Researcher: The target is a DUF218 domain-containing protein from the Parcubacteria group: MTLAERIARIYAGKWSTASEKFPLPYHTLEGHNVSVMLDVIMKVTHGATRNRLANGSVATMKCVANLQESYPNAKLFFSTYSRNPEGANEKNWVEKMLPSATHVGSIPTTSAEAKALRAFYDEIDWYPWTMLIVTDEFNSRRTRDIYRLYFPETNIFILAIPIAKTHDPESPILNFRNMNRAILWETLIPLIPFWVLTHSGDLGKRILEWLSYRVAQASAS

The starting nanobody, numbered sequentially along its chain, is: QVQLQESGGGLVQAGGSLRLSCKASGITSSIAHTTWYRQAPGKERELVALIRSSGSTRTVDSVKGRFTISRDNVQNTVYLEMNNLKPEDTAVYYCNAGVKIYSDDYWGQGTQVTVSS

The predicted pose of the binder on its target:
Amino acid sequence: MTLAERIARIYAGKWSTASEKFPLPYHTLEGHNVSVMLDVIMKVTHGATRNRLANGSVATMKCVANLQESYPNAKLFFSTYSRNPEGANEKNWVEKMLPSATHVGSIPTTSAEAKALRAFYDEIDWYPWTMLIVTDEFNSRRTRDIYRLYFPETNIFILAIPIAKTHDPESPILNFRNMNRAILWETLIPLIPFWVLTHSGDLGKRILEWLSYRVAQASAS
Amino acid sequence: QVQLQESGGGLVQAGGSLRLSCKASGITSSIAHTTWYRQAPGKERELVALIRSSGSTRTVDSVKGRFTISRDNVQNTVYLEMNNLKPEDTAVYYCNAGVKIYSDDYWGQGTQVTVSS
Repeated sequence: MTLAERIARIYAGKWSTASEKFPLPYHTLEGHNVSVMLDVIMKVTHGATRNRLANGSVATMKCVANLQESYPNAKLFFSTYSRNPEGANEKNWVEKMLPSATHVGSIPTTSAEAKALRAFYDEIDWYPWTMLIVTDEFNSRRTRDIYRLYFPETNIFILAIPIAKTHDPESPILNFRNMNRAILWETLIPLIPFWVLTHSGDLGKRILEWLSYRVAQASAS
Repeated sequence: QVQLQESGGGLVQAGGSLRLSCKASGITSSIAHTTWYRQAPGKERELVALIRSSGSTRTVDSVKGRFTISRDNVQNTVYLEMNNLKPEDTAVYYCNAGVKIYSDDYWGQGTQVTVSS
């Protein structure tokens, strides 16, 4: 196990990977295997290259496809990355593999992703009780916290793919091209007291949105 | 910081009733939702019922019509009223509190429910 993998597991907390245990129950934040009735499965983008899905997007897509067999009544959503290279067709590539999935938007940040999904729920006047977010180990704790900010009444569950499956030298997302950079970015977020920002209501949401946008811009360059 | 204490478990005959309690203490205003889970021997922990801070509730299909979740805001206690109990309801029942910000959920230590046939 590499240093990056060891650190990712500390940041991920106690939830399981999806790759080995389908259609088995998945872990909560406490590391317990849990069986739930799911209203929504949300696939988080890991971007695309000019000619293929990035490794993280392939891994999360495969995970969601297997989950759909166990949870056929769950609504399936996915995002795409707004800073993919010219020529990338991430939306169509995901839709070809997951034809029942609804695209929620082309987004630069996790906060923009959650906001786009919330806007979709508001438009259809329907809100889930339970939502499973399929992402990677490094993003998992931050993703849970951001989604809780936008969906405070929804039980948020995380299913995290192993960070080793997200590494991609051609990734449009700099953190996945270089695992040492991924470590750097995820440690910087704790230096900003997320507790304070997420307790500040609408002001905290706006600050977090701004910070997430700035981080995504830096990661893309 | 939230502490959760379950109580009300025990041995009961099939068709009987029990009411479980989950008393919360500490910074209870941070709780966004409370969930009852159960875990039978050799099985995975499963979600049974949820209550939101708004008071809205939901139960899973396997216990629908038999179990009711409710909350007493004065006593900071969430209840699981279990009626028409069956042997398959035998499990350790756990309450879980989900909080509004970045923090892990809080769990009680569990209460045993045993339904004899």

Modeller: All structures and changes in binding here are computed, not measured.

Researcher: How is binding affected by R52Y, in CDR2?

Modeller: Very negatively, in the prediction. The parent's R52 hydrogen-bonds to the backbone of target P128 and E153 and lies against W129 and E153. Tyrosine yields no reliable pose, perhaps because a rigid ring cannot replace arginine's flexible reach and hydrogen-bond donors. We keep R52.

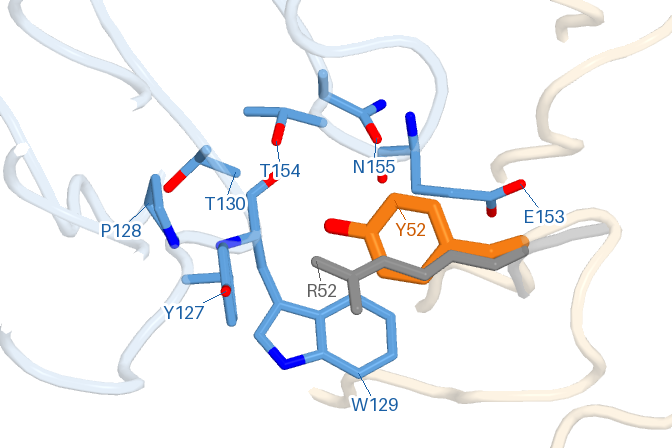
R52Y laid onto the parent's pose near target P128, W129 and E153, with the old side chain gray, the new one orange and target residues blue. Throughout, dashed lines are the polar contacts of just the one model drawn; the discussion ignores those that don't recur across predictions.

Researcher: What is the expected effect of L50D, also in CDR2?

Modeller: It is expected to diminish binding. Leucine rests against target W129 and N155. Aspartate still touches W129 and hydrogen-bonds to N155, but that probably doesn't repay the cost of partly burying a charge. Leucine stays.

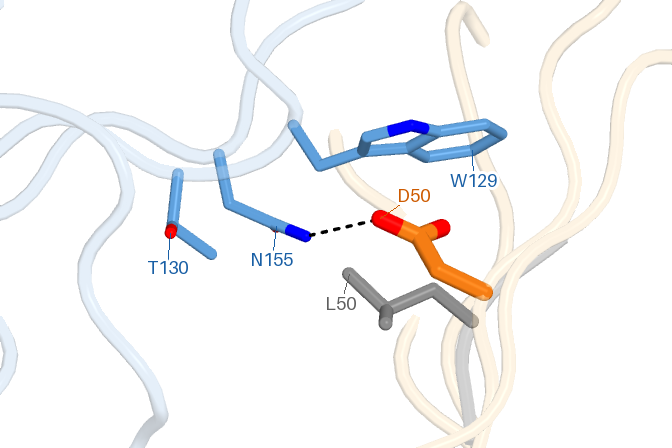
L50D beside target W129, T130 and N155.

Researcher: How would you characterise the impact of R58F/S103E on the bound state?

Modeller: It is predicted to be severely destabilised, with no dependable pose. In CDR2, R58 forms a salt bridge with target D39 and leans on W129; in CDR3, the backbone of S103 hydrogen-bonds to target R144 and R148. Phenylalanine cannot form that bridge, and glutamate may crowd the loop, but the effects can't be separated. Neither is kept.

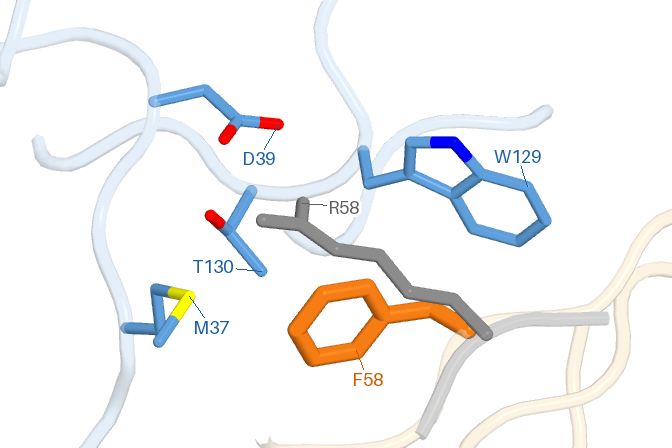
R58F laid onto the parent's pose near target M37, D39 and W129.

Researcher: Would the K100R candidate bind more weakly than the parent, or more strongly?

Modeller: Probably neither; the predictions are roughly equal. This CDR3 lysine has no stable contact, and arginine only grazes target L149, P152 and E153. The parent stands.

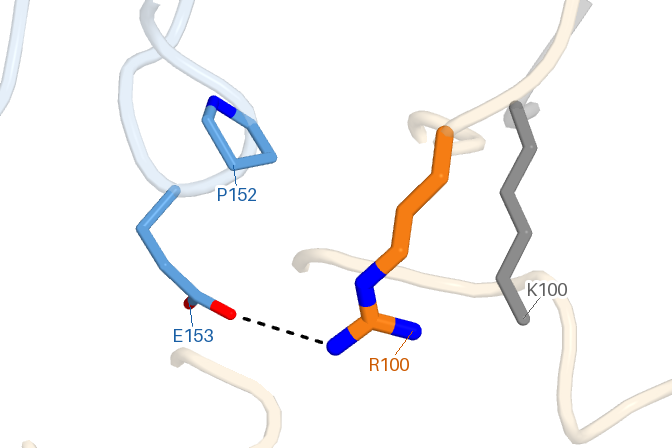
K100R near target P152 and E153.

Researcher: Characterise the effect of S54D on binding.

Modeller: Neutral: modelled binding is essentially unaltered. This CDR2 serine just brushes target E153, and aspartate makes no lasting contact, so there seems little at stake. We keep serine.

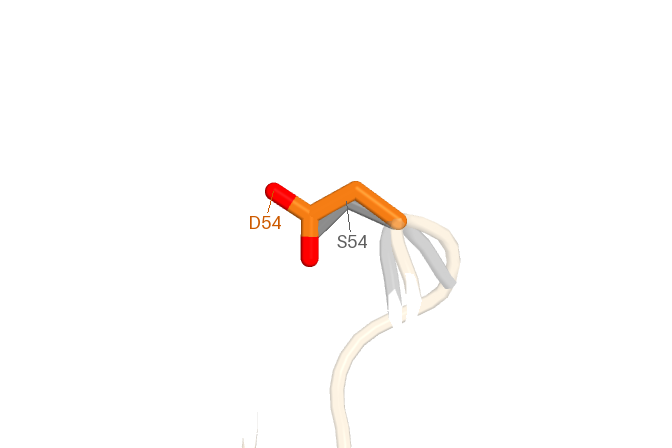
S54D with the parent laid onto the new pose, and no target residue close enough to draw.

Researcher: Judge the T57W candidate: does binding drop?

Modeller: No, it is predicted to hold steady. Threonine and tryptophan at this CDR2 position both merely skim target W129, so the large ring finds little to do. The binder's L50 loses its contact with target N155, without evident cost. T57W is not adopted.

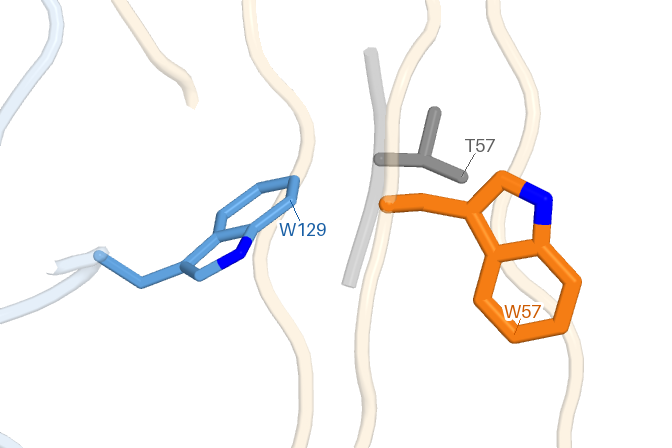
T57W beside target W129.

Researcher: How does S54H/Y102K affect binding?

Modeller: Very negatively, as modelled, and no convincing pose emerges. S54 hardly meets the target, whereas Y102 in CDR3 sits against target D145 and F194. Trading that ring for a charged chain is the likelier cause, though histidine at 54 is untested alone. Both are dropped.

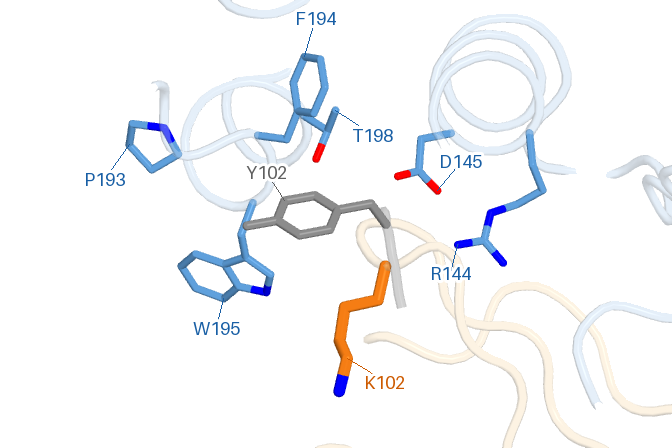
Y102K laid onto the parent's pose near target R144, D145 and F194.

Researcher: In short, what should T35Y/R58S do to binding?

Modeller: It is expected to diminish it greatly, leaving no trustworthy pose. T35 in CDR1 hydrogen-bonds to target N155, where tyrosine may be too bulky. Serine at 58 cannot bridge to target D39 and offers W129 little surface. Either could be responsible, so the parent keeps T35 and R58.

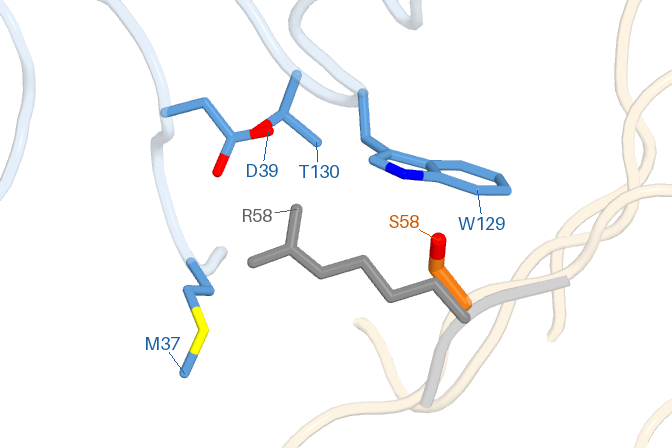
R58S laid onto the parent's pose near target M37, D39 and W129.

Researcher: What does L50Y do to the bound state?

Modeller: It is predicted to destabilise it. Tyrosine meets target W129 and N155 just as leucine does, and the binder's W107 even gains target L29, so the contacts don't explain the loss. Taken with L50D, it suggests the site prefers a moderately sized aliphatic side chain. Leucine remains.

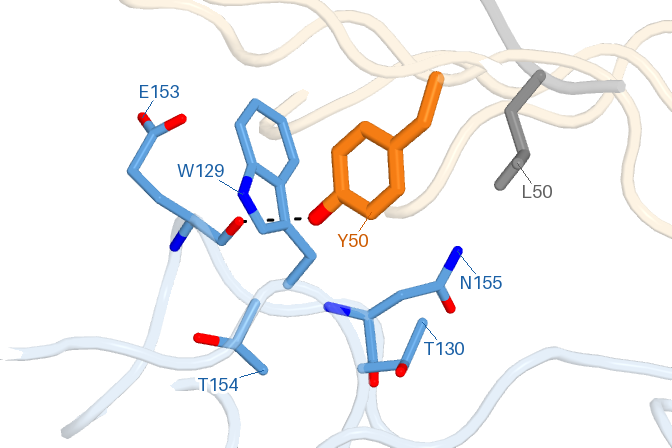
L50Y near target W129, E153 and N155.

Researcher: Would R52Q bind more weakly than the parent, or more strongly?

Modeller: More weakly, the prediction says. Glutamine keeps contact with target W129 and E153, including the hydrogen bond to E153's backbone, but loses the one to P128. The pose moves, and the binder's L50 leaves target N155. Arginine's length and charge probably both help, and it stays.

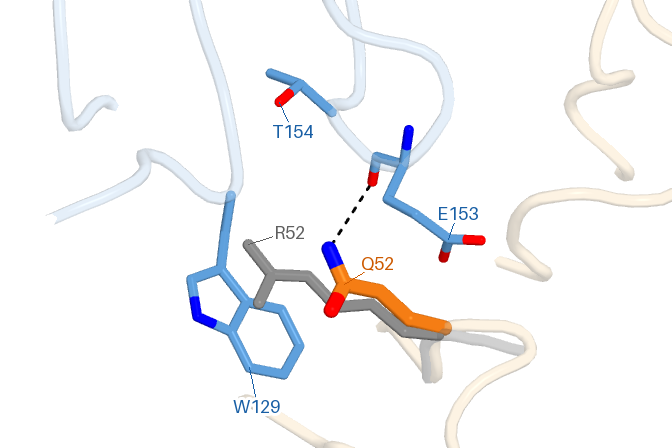
R52Q near target W129, E153 and T154, with the parent laid onto the new pose.

Researcher: Characterise the effect of H33R, in CDR1.

Modeller: Favourable: predicted binding improves. Histidine rests on target N155. Arginine preserves that contact and reaches the backbone of target P152 with a hydrogen bond, which apparently outweighs approaching the like-charged target R148. This candidate becomes the parent.

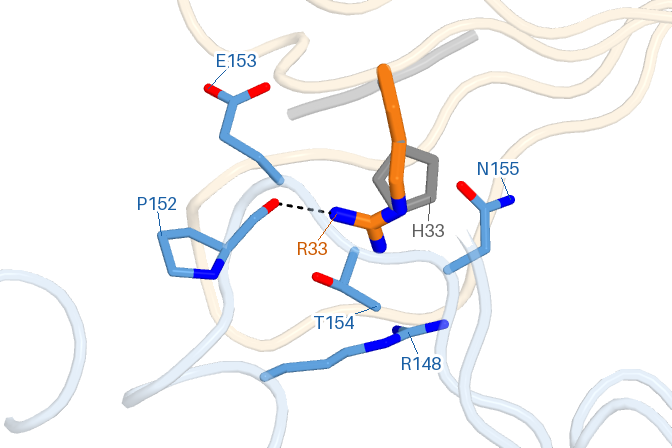
H33R near target R148, P152 and N155.

Researcher: Judge D105E, in CDR3: does binding drop?

Modeller: No, it is predicted to climb. Aspartate already forms a salt bridge with target R148; the longer glutamate keeps it and also lies along that arginine. As the pose adjusts, binder A32, R33 and T35 settle against target P152, E153 and N155 respectively. R33 gives up its bond to P152 but escapes R148's charge, and binder Y102 leaves target D145. The benefit may come from this wider reseating. D105E joins H33R in the parent.

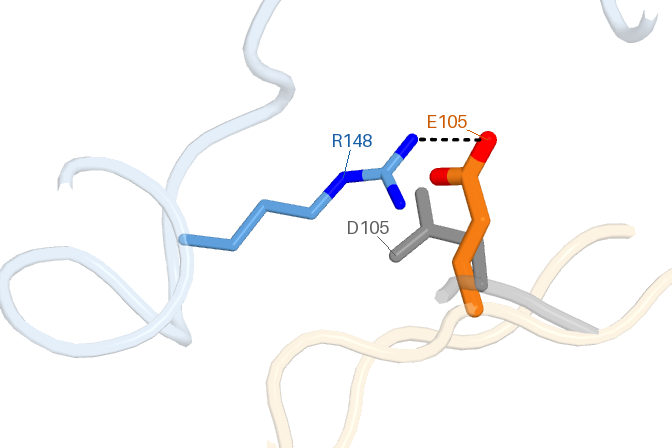
D105E beside target R148, with the parent laid onto the new pose.

Researcher: How is binding affected by E105W?

Modeller: It isn't, really, in the prediction. Tryptophan forfeits the salt bridge but spreads across target R148, N155 and I156. The added surface plausibly compensates, so a negative charge appears optional here. Glutamate stays.

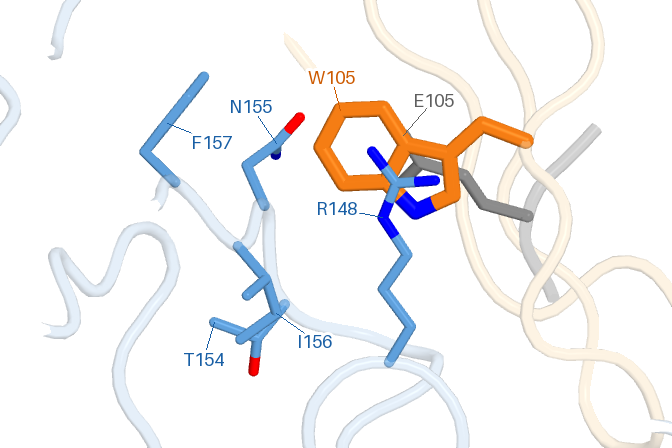
E105W near target R148, N155 and I156.

Researcher: What effect do you expect from G98E/S103V, both in CDR3?

Modeller: Binding is expected to diminish sharply, with no credible pose. G98 only grazes target P152, while S103 now touches target D145 and hydrogen-bonds to R148 through its backbone. Glutamate may not fit where glycine does, or branched valine may distort the loop; this candidate can't tell us which. Neither carries forward.

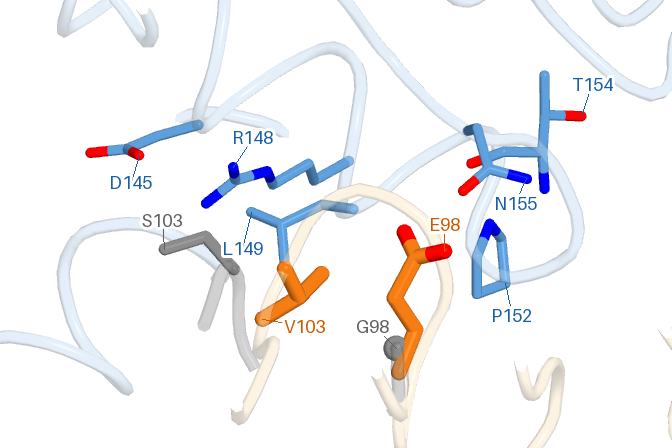
G98E/S103V laid onto the parent's pose near target D145, R148 and P152.

Researcher: How would you describe the impact of R52I on the bound state?

Modeller: The modelled complex is destabilised. Isoleucine still touches target E153, but loses W129 and the hydrogen bonds to the backbone of P128 and E153. The binder's T35 also stops packing against target N155. Like tyrosine and glutamine, isoleucine seems unable to match arginine's combination of reach and hydrogen bonding. R52 is retained.

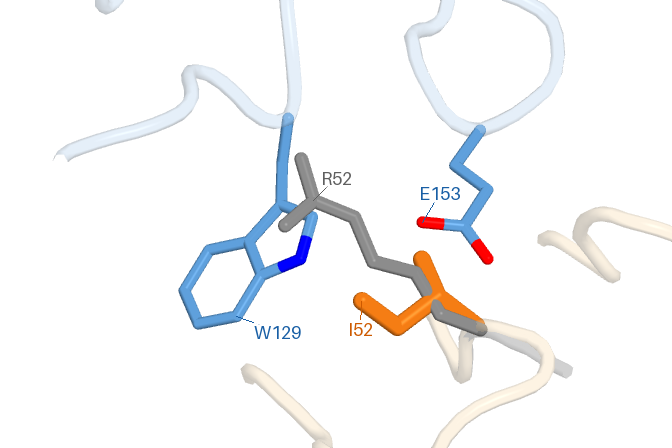
R52I near target W129 and E153, with the parent laid onto the new pose.

Researcher: Would L50I/K100Y bind more weakly than the parent, or more strongly?

Modeller: More strongly, by the prediction. In this parent L50 touches target M37 and W129, and isoleucine retains only W129. K100 just brushes target P152, whereas tyrosine lies against P152 and E153 and hydrogen-bonds to E153. That makes tyrosine an appealing explanation, but neither mutation is isolated. Both are kept.

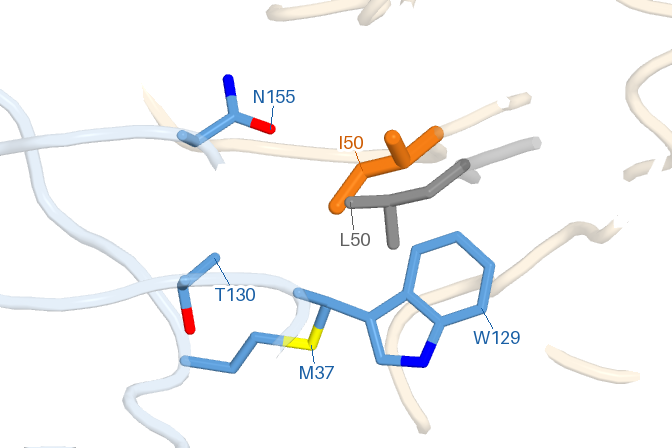
L50I near target M37, W129 and N155.

Researcher: Which design is best overall?

Modeller: The one carrying H33R/L50I/K100Y/D105E. It has a confidently modelled interface and is predicted to bind far better than the starting nanobody. Its sequence is: QVQLQESGGGLVQAGGSLRLSCKASGITSSIARTTWYRQAPGKERELVAIIRSSGSTRTVDSVKGRFTISRDNVQNTVYLEMNNLKPEDTAVYYCNAGVYIYSDEYWGQGTQVTVSS

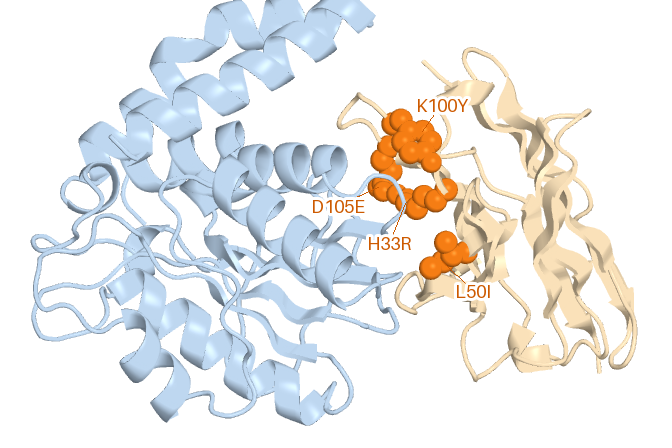
The whole final complex, with the target pale blue, the binder pale orange and side chains that differ from the start as orange spheres.

Researcher: What does this target want from a binder?

Modeller: The predictions favour close contact along target P152 to N155, with side chains that both pack and hydrogen-bond. On the binder, that means arginine at 33 and 52, the latter also reaching target P128 and W129. It also means T35 against target N155 and Y100 against P152 and E153, though neither is tested alone.

Around target W129, they favour leucine or isoleucine at binder position 50. The binder's R58 also lies on W129 and pairs with target D39. Target R148 suits a side chain at 105 large enough to lie against it, glutamate or tryptophan, and takes a hydrogen bond from the backbone of binder S103. In the framework, R45 and L47 bond backbone to backbone with target S35, while binder Y37 meets target V34, N155 and F157; no candidate probes those positions.

The predictions argue against replacing R52 and against aspartate or tyrosine at 50. Be cautious at binder positions 35, 58, 98, 102 and 103, where mutations accompany large predicted losses, although only in pairs. The single changes at 54 and 57, which scarcely reach the target, offer no predicted gain.